# Side-chain substitutions in a minibinder against a lipocalin-like protein

The target is a lipocalin-like domain-containing protein from Gelidibacter: MKQFKILTLVLVAMLTFNCSSDDDSPAPQPTAHELLMSGKWLITSTTGVTLDNCMKMSYFHFTTQDTLISESFNTGDDGKCQSDGTSVVKYTLIDNDKKLRIDLGDGDDVIMSIESISESKLILKSQDLTTTLEKKN

The starting design is a 64-residue minibinder: MKEPILERLERLASRGIFFILVLAAVREEKRELFEEEEDARDLSAQEIFRLYKRYVRELRRRRR

A model of the two together, with the target as the first chain:
């Protein structure tokens, strides 16, 4: 009981001393760019819109710190789910990485708030539209 | 003469812009018009989405 407990206390104290030499910051949190770029983001819901399973194959893919590739899927006239093609647009994080600005071309843009972002889930908001995206595994 | 909202939807959809971004862009323009005219507020997100899907299907037919 006595020597073993004393040894344990010394080990805990040494760990606390090492914590006080705080040049070893906690592991860095991923940046918004790193999270966005970490994979393809499938659209799972959008406020006020019913998405079918075909449209839920649609995704955002932030391939670089300024390039967004997206692909939309829709059911064709033959009833088969098919791609409408891909688009490539430029994006910028603004407002301390709290907002996503997307250049649509011809002087058009969209600004969406990043309501939350994690390794698996992305929530974007524009006015009354909230879009939930989930990273493809 | 087409409605300005429909023209913007068709222009963006023709460029292959993703439907969420088309919806957000079109809803933002609708809000500006709505401040001036009460009748301009009739298009819901679901209606804009239906118009988007219909137009994209039409583009697909023309391509084939």

The site lies mostly on target strands, where I43, F60, I102, L104 and L129 form a hydrophobic surface, with L51 and M55 alongside. Target D77, D84, D106 and D108 supply negative charge. The binder meets this site with three helices and the loop following helix 1. Every structure and binding effect described here is computed, not measured.

## R15Q+L21K+R61F

R15Q+L21K+R61F likely disfavors complex formation strongly, and no reliable pose emerges. Binder R15 and R61 normally pair with target D106 and D77, while L21 rests on target F60, I102 and L104. Removing those charges and burying a lysine could each be costly.

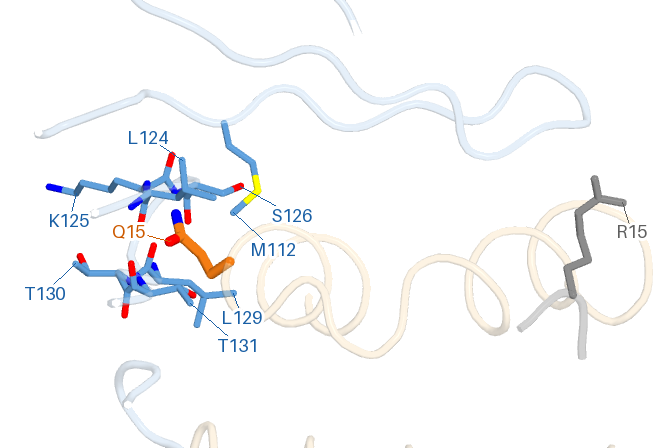
R15Q laid onto the earlier pose near target M112, S126 and L129, with the old side chain gray, the new one orange and target residues blue. Here and below, any dashes link polar atoms that lie close in one sampled model; a bond that most other predictions lack is treated as absent in the text.

## R11Y+F18Y+R60A

Under R11Y+F18Y+R60A, predicted interaction with the target is essentially unaffected. Y11 trades a salt bridge to target D108 for a hydrogen bond to D106, and A60 gives up target Q82 and D84. Y18 stays against target S58, F60 and S70. The lost salt bridges appear dispensable in this combination.

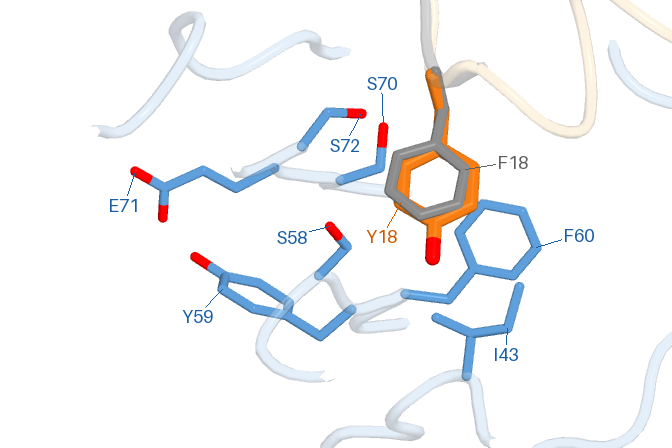
F18Y beside target S58, Y59, F60 and S70.

## L21M+R27K+R60K

With the best design so far as the baseline, L21M+R27K+R60K lowers predicted affinity and leaves the pose uncertain. The lysines retain the charges that paired with target D128 and D84. Flexible methionine may fit target F60, I102 and L104 less well than branched leucine, though its effect is not isolated.

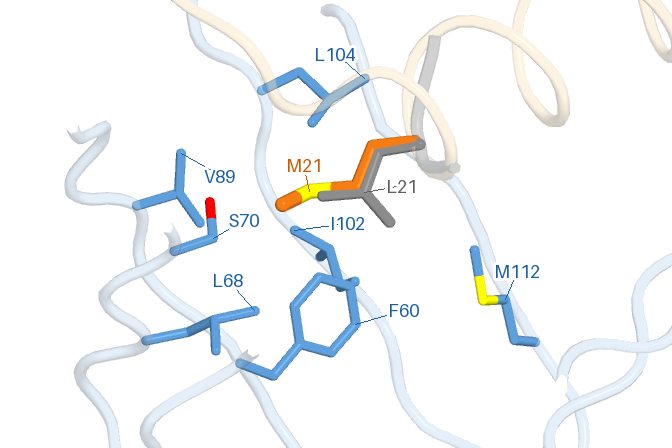
L21M among target F60, I102 and L104.

## A24L+E28T+V56N

For predicted binding, A24L+E28T+V56N is detrimental, with no dependable placement of the binder. A24 and E28 only graze the target, near V110 and Q127 respectively, while V56 lies against target D84. Leucine may crowd position 24, but the contacts do not settle the cause.

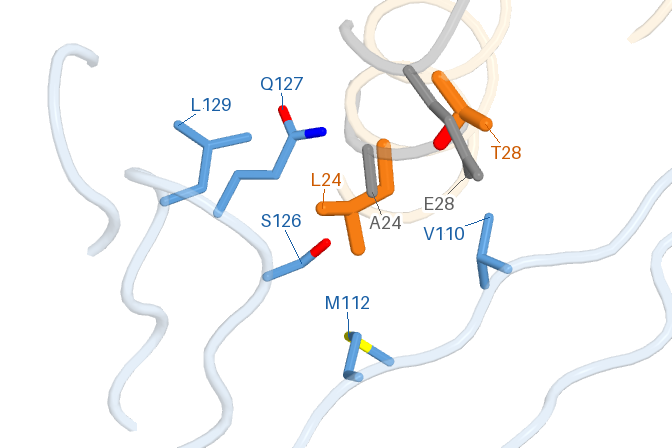
A24L and E28T near target V110, S126 and Q127.

## F18Y+I20R+R27A

Relative to the best design so far, F18Y+I20R+R27A greatly weakens the predicted association, and the pose is unresolved. Since F18Y was tolerated earlier, suspicion falls on the others. R20 brings charge to a position that rested on target I43, T46 and T131, and A27 cannot pair with target D128.

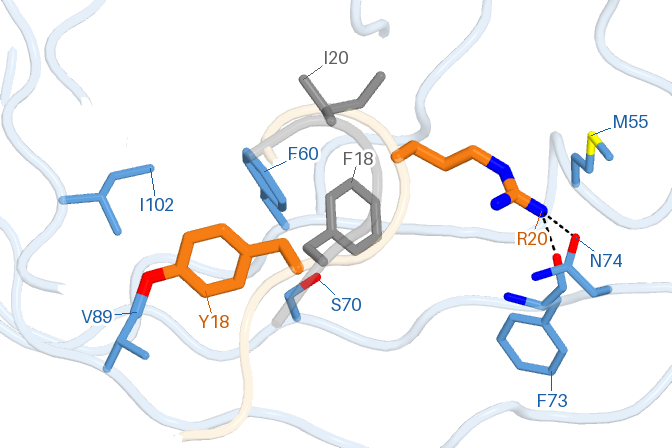
F18Y and I20R with target M55, F60, S70 and I102.

## R15K+F19W+A25S+R27Q

R15K+F19W+A25S+R27Q likely favors complex formation. In helix 1, K15 keeps the salt bridge to target D106 and adds hydrogen bonds to the backbone of L104 and G105. In helix 2, the larger W19 ring covers target T46, V49 and L51, where phenylalanine met L51 and M55. S25 remains marginal, and Q27 loses the salt bridge to target D128.

The new backbone bonds and broader ring plausibly outweigh that loss. All four substitutions are carried forward.

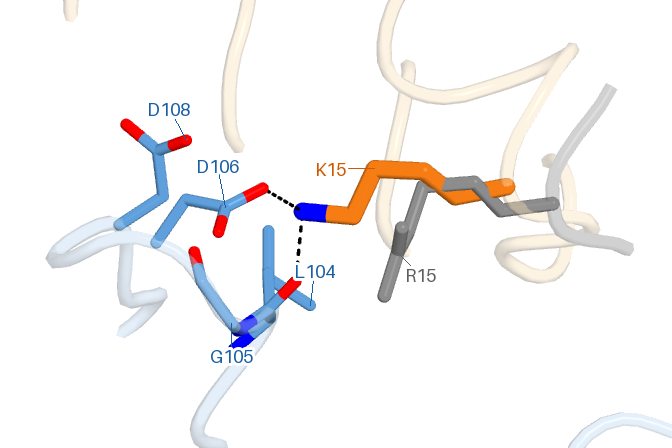
R15K beside target L104, G105 and D106.

## R8P+I17Y+K53V

Under R8P+I17Y+K53V, interaction is predicted to be strongly disfavored, and no convincing complex forms. Proline removes the charge that paired with target D108 and may distort helix 1. Tyrosine adds bulk where loop residue I17 met target L104, while K53 had only brushed target N74.

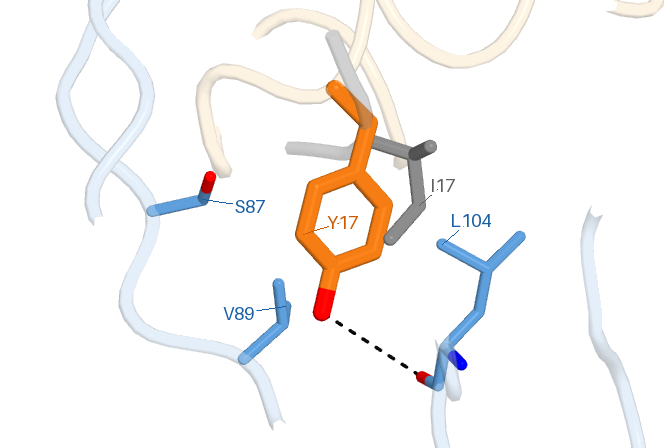
I17Y near target S87, V89 and L104.

## A24V+F49V+L59R

Against the best design so far, A24V+F49V+L59R raises predicted affinity. V24 extends alanine's contact with target V110 to M112 and S126, suggesting that a small branched side chain fills spare room. Binder V49 still touches target V49 but releases M55, which binder W19 and K53 now contact. R59 only skims target D84. All three substitutions are kept.

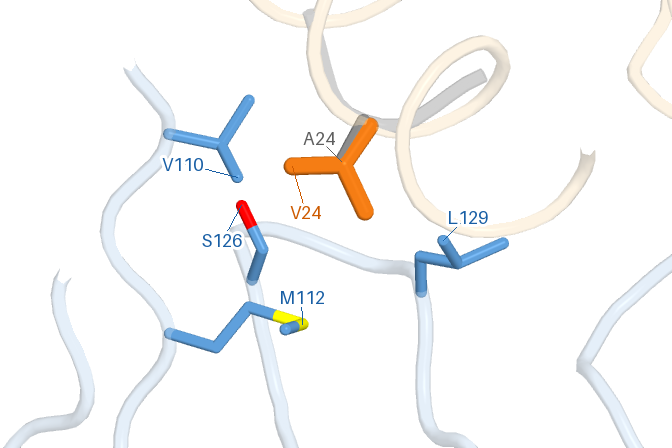
A24V against target V110, M112 and S126.

## R11K+I20L+K53F

For predicted binding, R11K+I20L+K53F is beneficial. K11 preserves the salt bridge to target D108. L20 reaches beyond target I43 to F60 and T131, and F53 lies against target M55 and N74, giving up lysine's hydrogen bond to N74. Better nonpolar packing may explain the gain, even as binder R61 loses target D77. These substitutions join the best design so far.

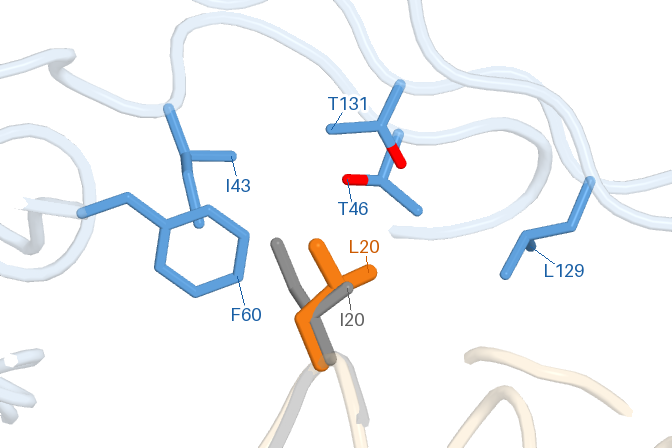
I20L against target I43, F60 and T131.

## A13V+S14D+R31L

Relative to the best design so far, A13V+S14D+R31L sharply weakens the predicted association. Positions 13 and 14 make no lasting target contact before or after, and L31 loses a faint touch on target Q127. Elsewhere, binder K11 loses target D108 and L21 loses F60. The effect seems indirect, perhaps because D14 adds negative charge near an acidic site.

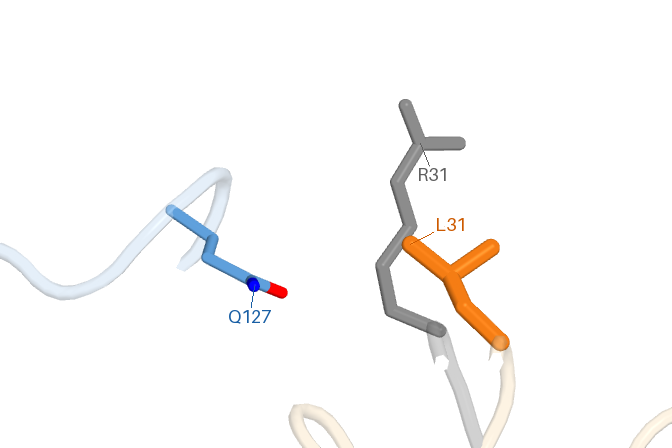
R31L near target Q127.

## K11H+W19Y+L23I+V24F

K11H+W19Y+L23I+V24F likely disfavors complex formation strongly. H11 loses the salt bridge to target D108. Y19 leaves target I43, L51 and M55 for polar S58 and S72, and I23 loosens the contact with target L129. F24 does reach L129, but this apparently cannot repay the hydrophobic packing lost elsewhere.

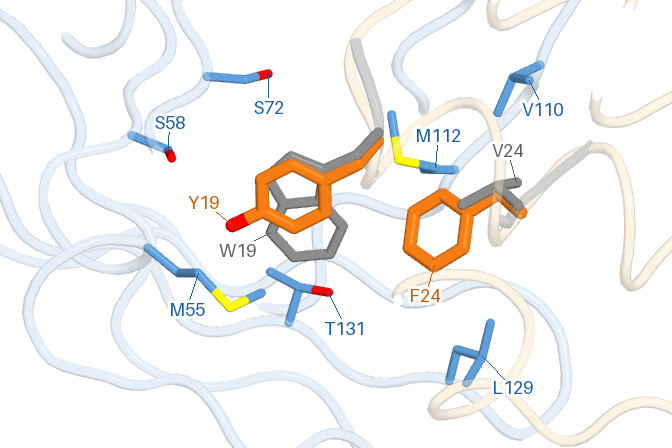
W19Y and V24F with target S58, S72, V110 and M112.

## R8F+R31L+A45P

Under R8F+R31L+A45P, predicted interaction is heavily disfavored, with no trustworthy pose. F8 cannot form a salt bridge with target D108. R31 and A45 had only light contacts, near target Q127 and G48 respectively. R31L has now appeared in two large losses, though its old contact does not explain them.

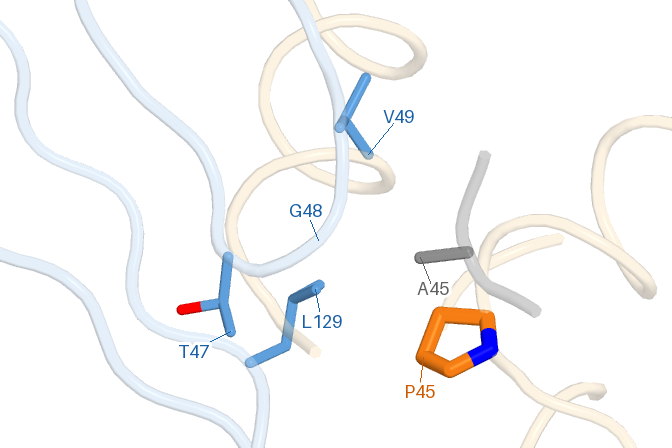
A45P laid onto the earlier pose near target T47, G48 and V49.

## K11R+W19Y+L20A

Compared with the best design so far, K11R+W19Y+L20A greatly lowers predicted affinity. R11 retains target D108, but A20 no longer reaches I43, F60 or T131. Y19 moves from target I43, L51 and M55 to F60 and I102. The binder seems to reseat itself when these neighboring side chains shrink.

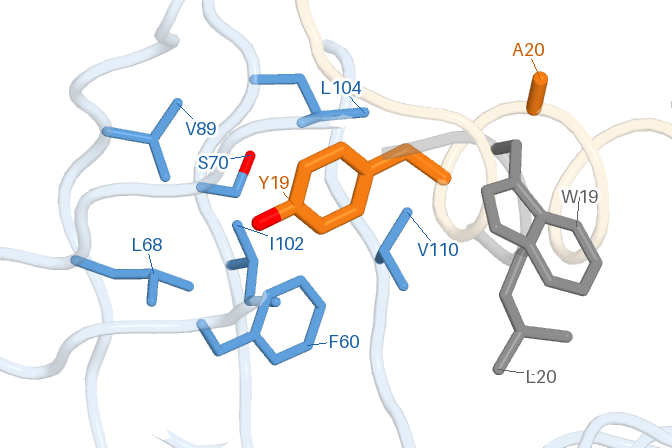
W19Y and L20A near target F60 and I102, with the old binder laid onto the new pose.

## R8F+F18G+A45P

For predicted binding, R8F+F18G+A45P is roughly neutral. F8 loses the salt bridge to target D108, and G18 surrenders the ring's broad contact around target F60 and S70. In possible compensation, P45 settles on target G48 and L129, the binder I17 backbone bonds to target S70, and W19 bonds to target S58.

Because R8F and A45P are tolerated here, their earlier loss points toward R31L, unless F18G rescues them.

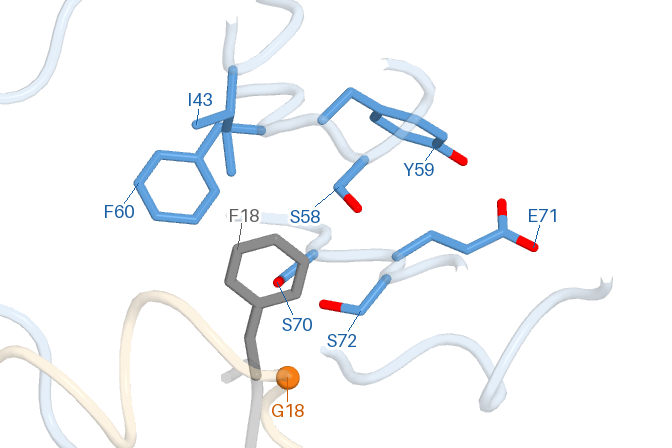
F18G beside target S58, F60, S70 and S72.

## L23F+R31Y+A45Q+R60L

Relative to the best design so far, L23F+R31Y+A45Q+R60L severely weakens the predicted association, leaving the pose in doubt. F23 and Q45 add bulk near target L129 and may crowd it. Y31 and L60 remove positive charges, including the partner of target D84.

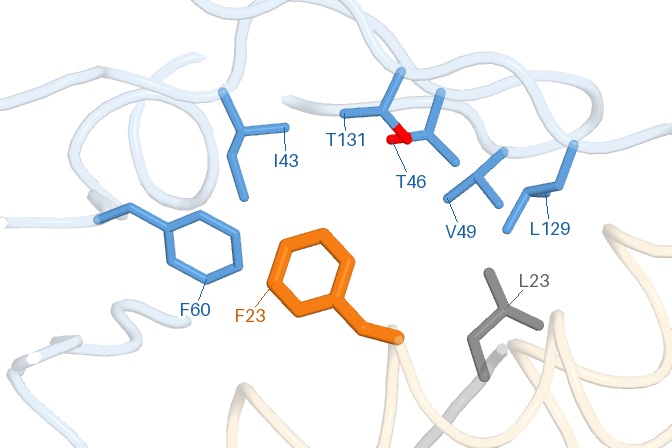
L23F laid onto the earlier pose near target V49, L129 and T131.

## S25A+E35R+R50E

S25A+E35R+R50E likely leaves complex formation about unchanged. Position 25 still just brushes target L104 and V110, and both charge reversals lie off the interface, consistent with little effect. Binder R31 gains a hydrogen bond to target Q127 while K11 loses D108. The variant is not retained.

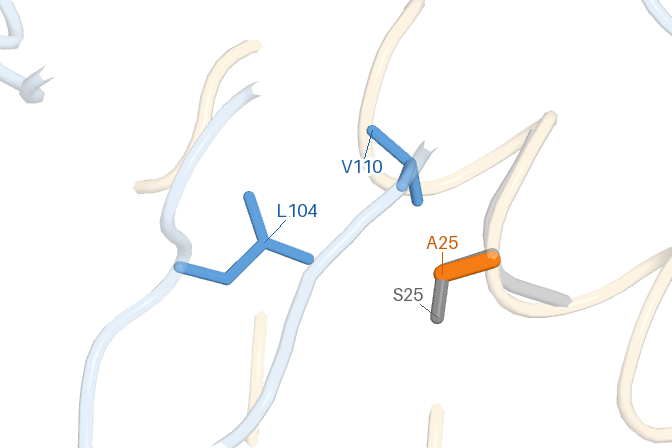
S25A near target L104 and V110.

## K15R+L20Y+F53K

Under K15R+L20Y+F53K, interaction is predicted to be strongly disfavored. Yet R15 adds a salt bridge to target D108, Y20 adds contact with M112 and a hydrogen bond to T131, and K53 pairs with target D52. Binder Q46 does lose its backbone bond to target G48. The contacts explain this outcome poorly, though burying tyrosine's hydroxyl could carry a cost.

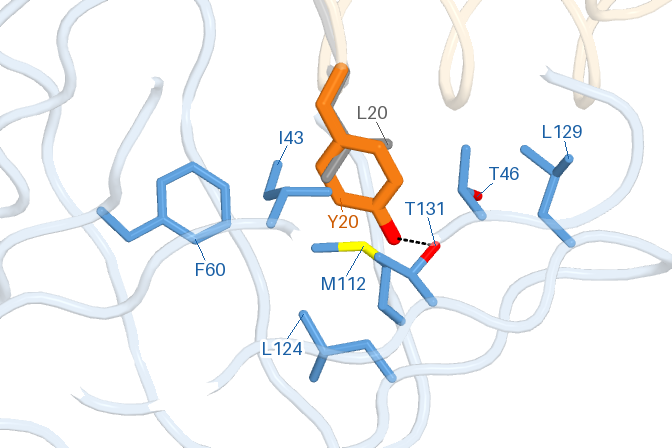
L20Y among target I43, F60, M112 and T131.

## F18R+S25L+A45Y+R57M

With the best design so far as the baseline, F18R+S25L+A45Y+R57M lowers predicted affinity by a wide margin. R18 turns from target F60 toward D84, and M57 loses the salt bridge to target D77. L25 gains packing on target L104 and V110, as does Y45 on T47 and L129. Meanwhile binder R8 and K11 lose target D108, and L12 loses L104, suggesting that the added bulk displaces helix 1.

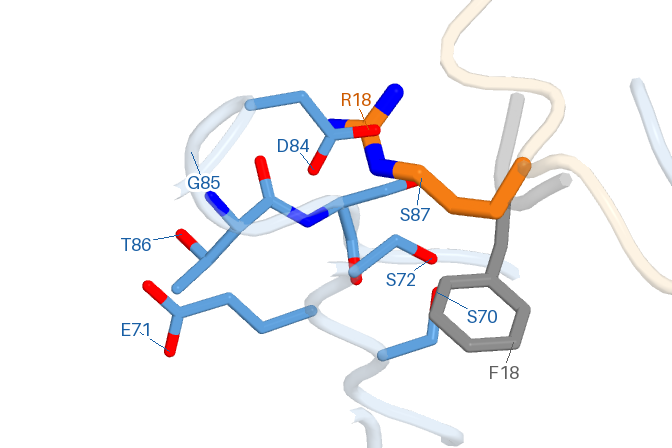
F18R near target S72, D84 and S87.

## G16Q+L23E+Q27P+E28L

For predicted binding, G16Q+L23E+Q27P+E28L is highly detrimental, and the binder finds no reliable position. E23 replaces a nonpolar contact on target L129 with charge, and P27 may break helix 2. Q16 restricts a glycine loop near target S87, while E28 had only slight contacts around target V110.

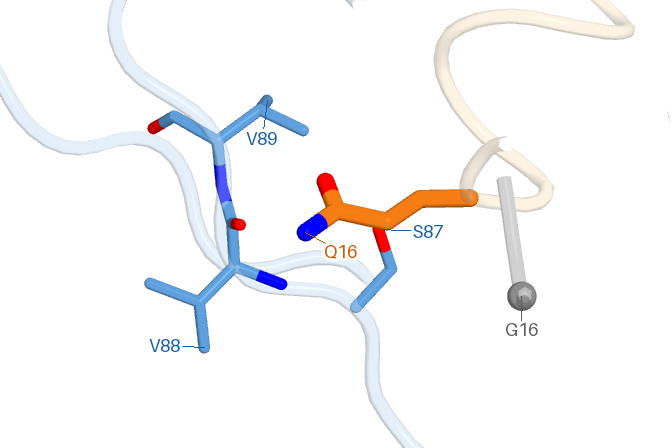
G16Q laid onto the earlier pose beside target S87, V88 and V89.

## The final design

The best design overall combines R15K+F19W+A25S+R27Q, A24V+F49V+L59R and R11K+I20L+K53F. It is predicted to bind far better than the start, with a confidently modelled interface.

Its sequence is: MKEPILERLEKLASKGIFWLLVLVSVQEEKRELFEEEEDARDLSAQEIVRLYFRYVRERRRRRR

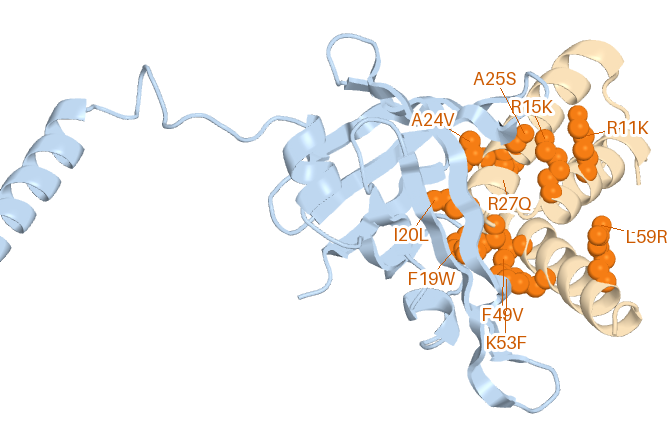
The final complex, with the target pale blue, the binder pale orange and side chains that differ from the start as orange spheres.

## What this target wants from a binder

The predictions favor a closely fitted hydrophobic core on helix 2. Binder W19 covers target I43, L51 and M55, while L20 and L21 share F60. L23 meets target L129, and compact V24 fits against V110 and M112. Binder F18 contacts the target broadly, but can be replaced in some combinations.

Around this core, the models favor positive side chains facing target aspartates, notably K15 at D106, where it also bonds to the nearby backbone. The salt bridges from binder positions 8, 11 and 60 appear more negotiable. On helix 3, Q46 hydrogen-bonds to the target backbone at G48 and T50, and F53 offers a ring to M55.

The predictions argue against charge at binder positions 20, 21 and 23, tyrosine at 19 or 20, alanine at 20, side chains larger than valine at 24, and possibly leucine at 31. These substitutions were all tested alongside others, so each individual preference remains an inference.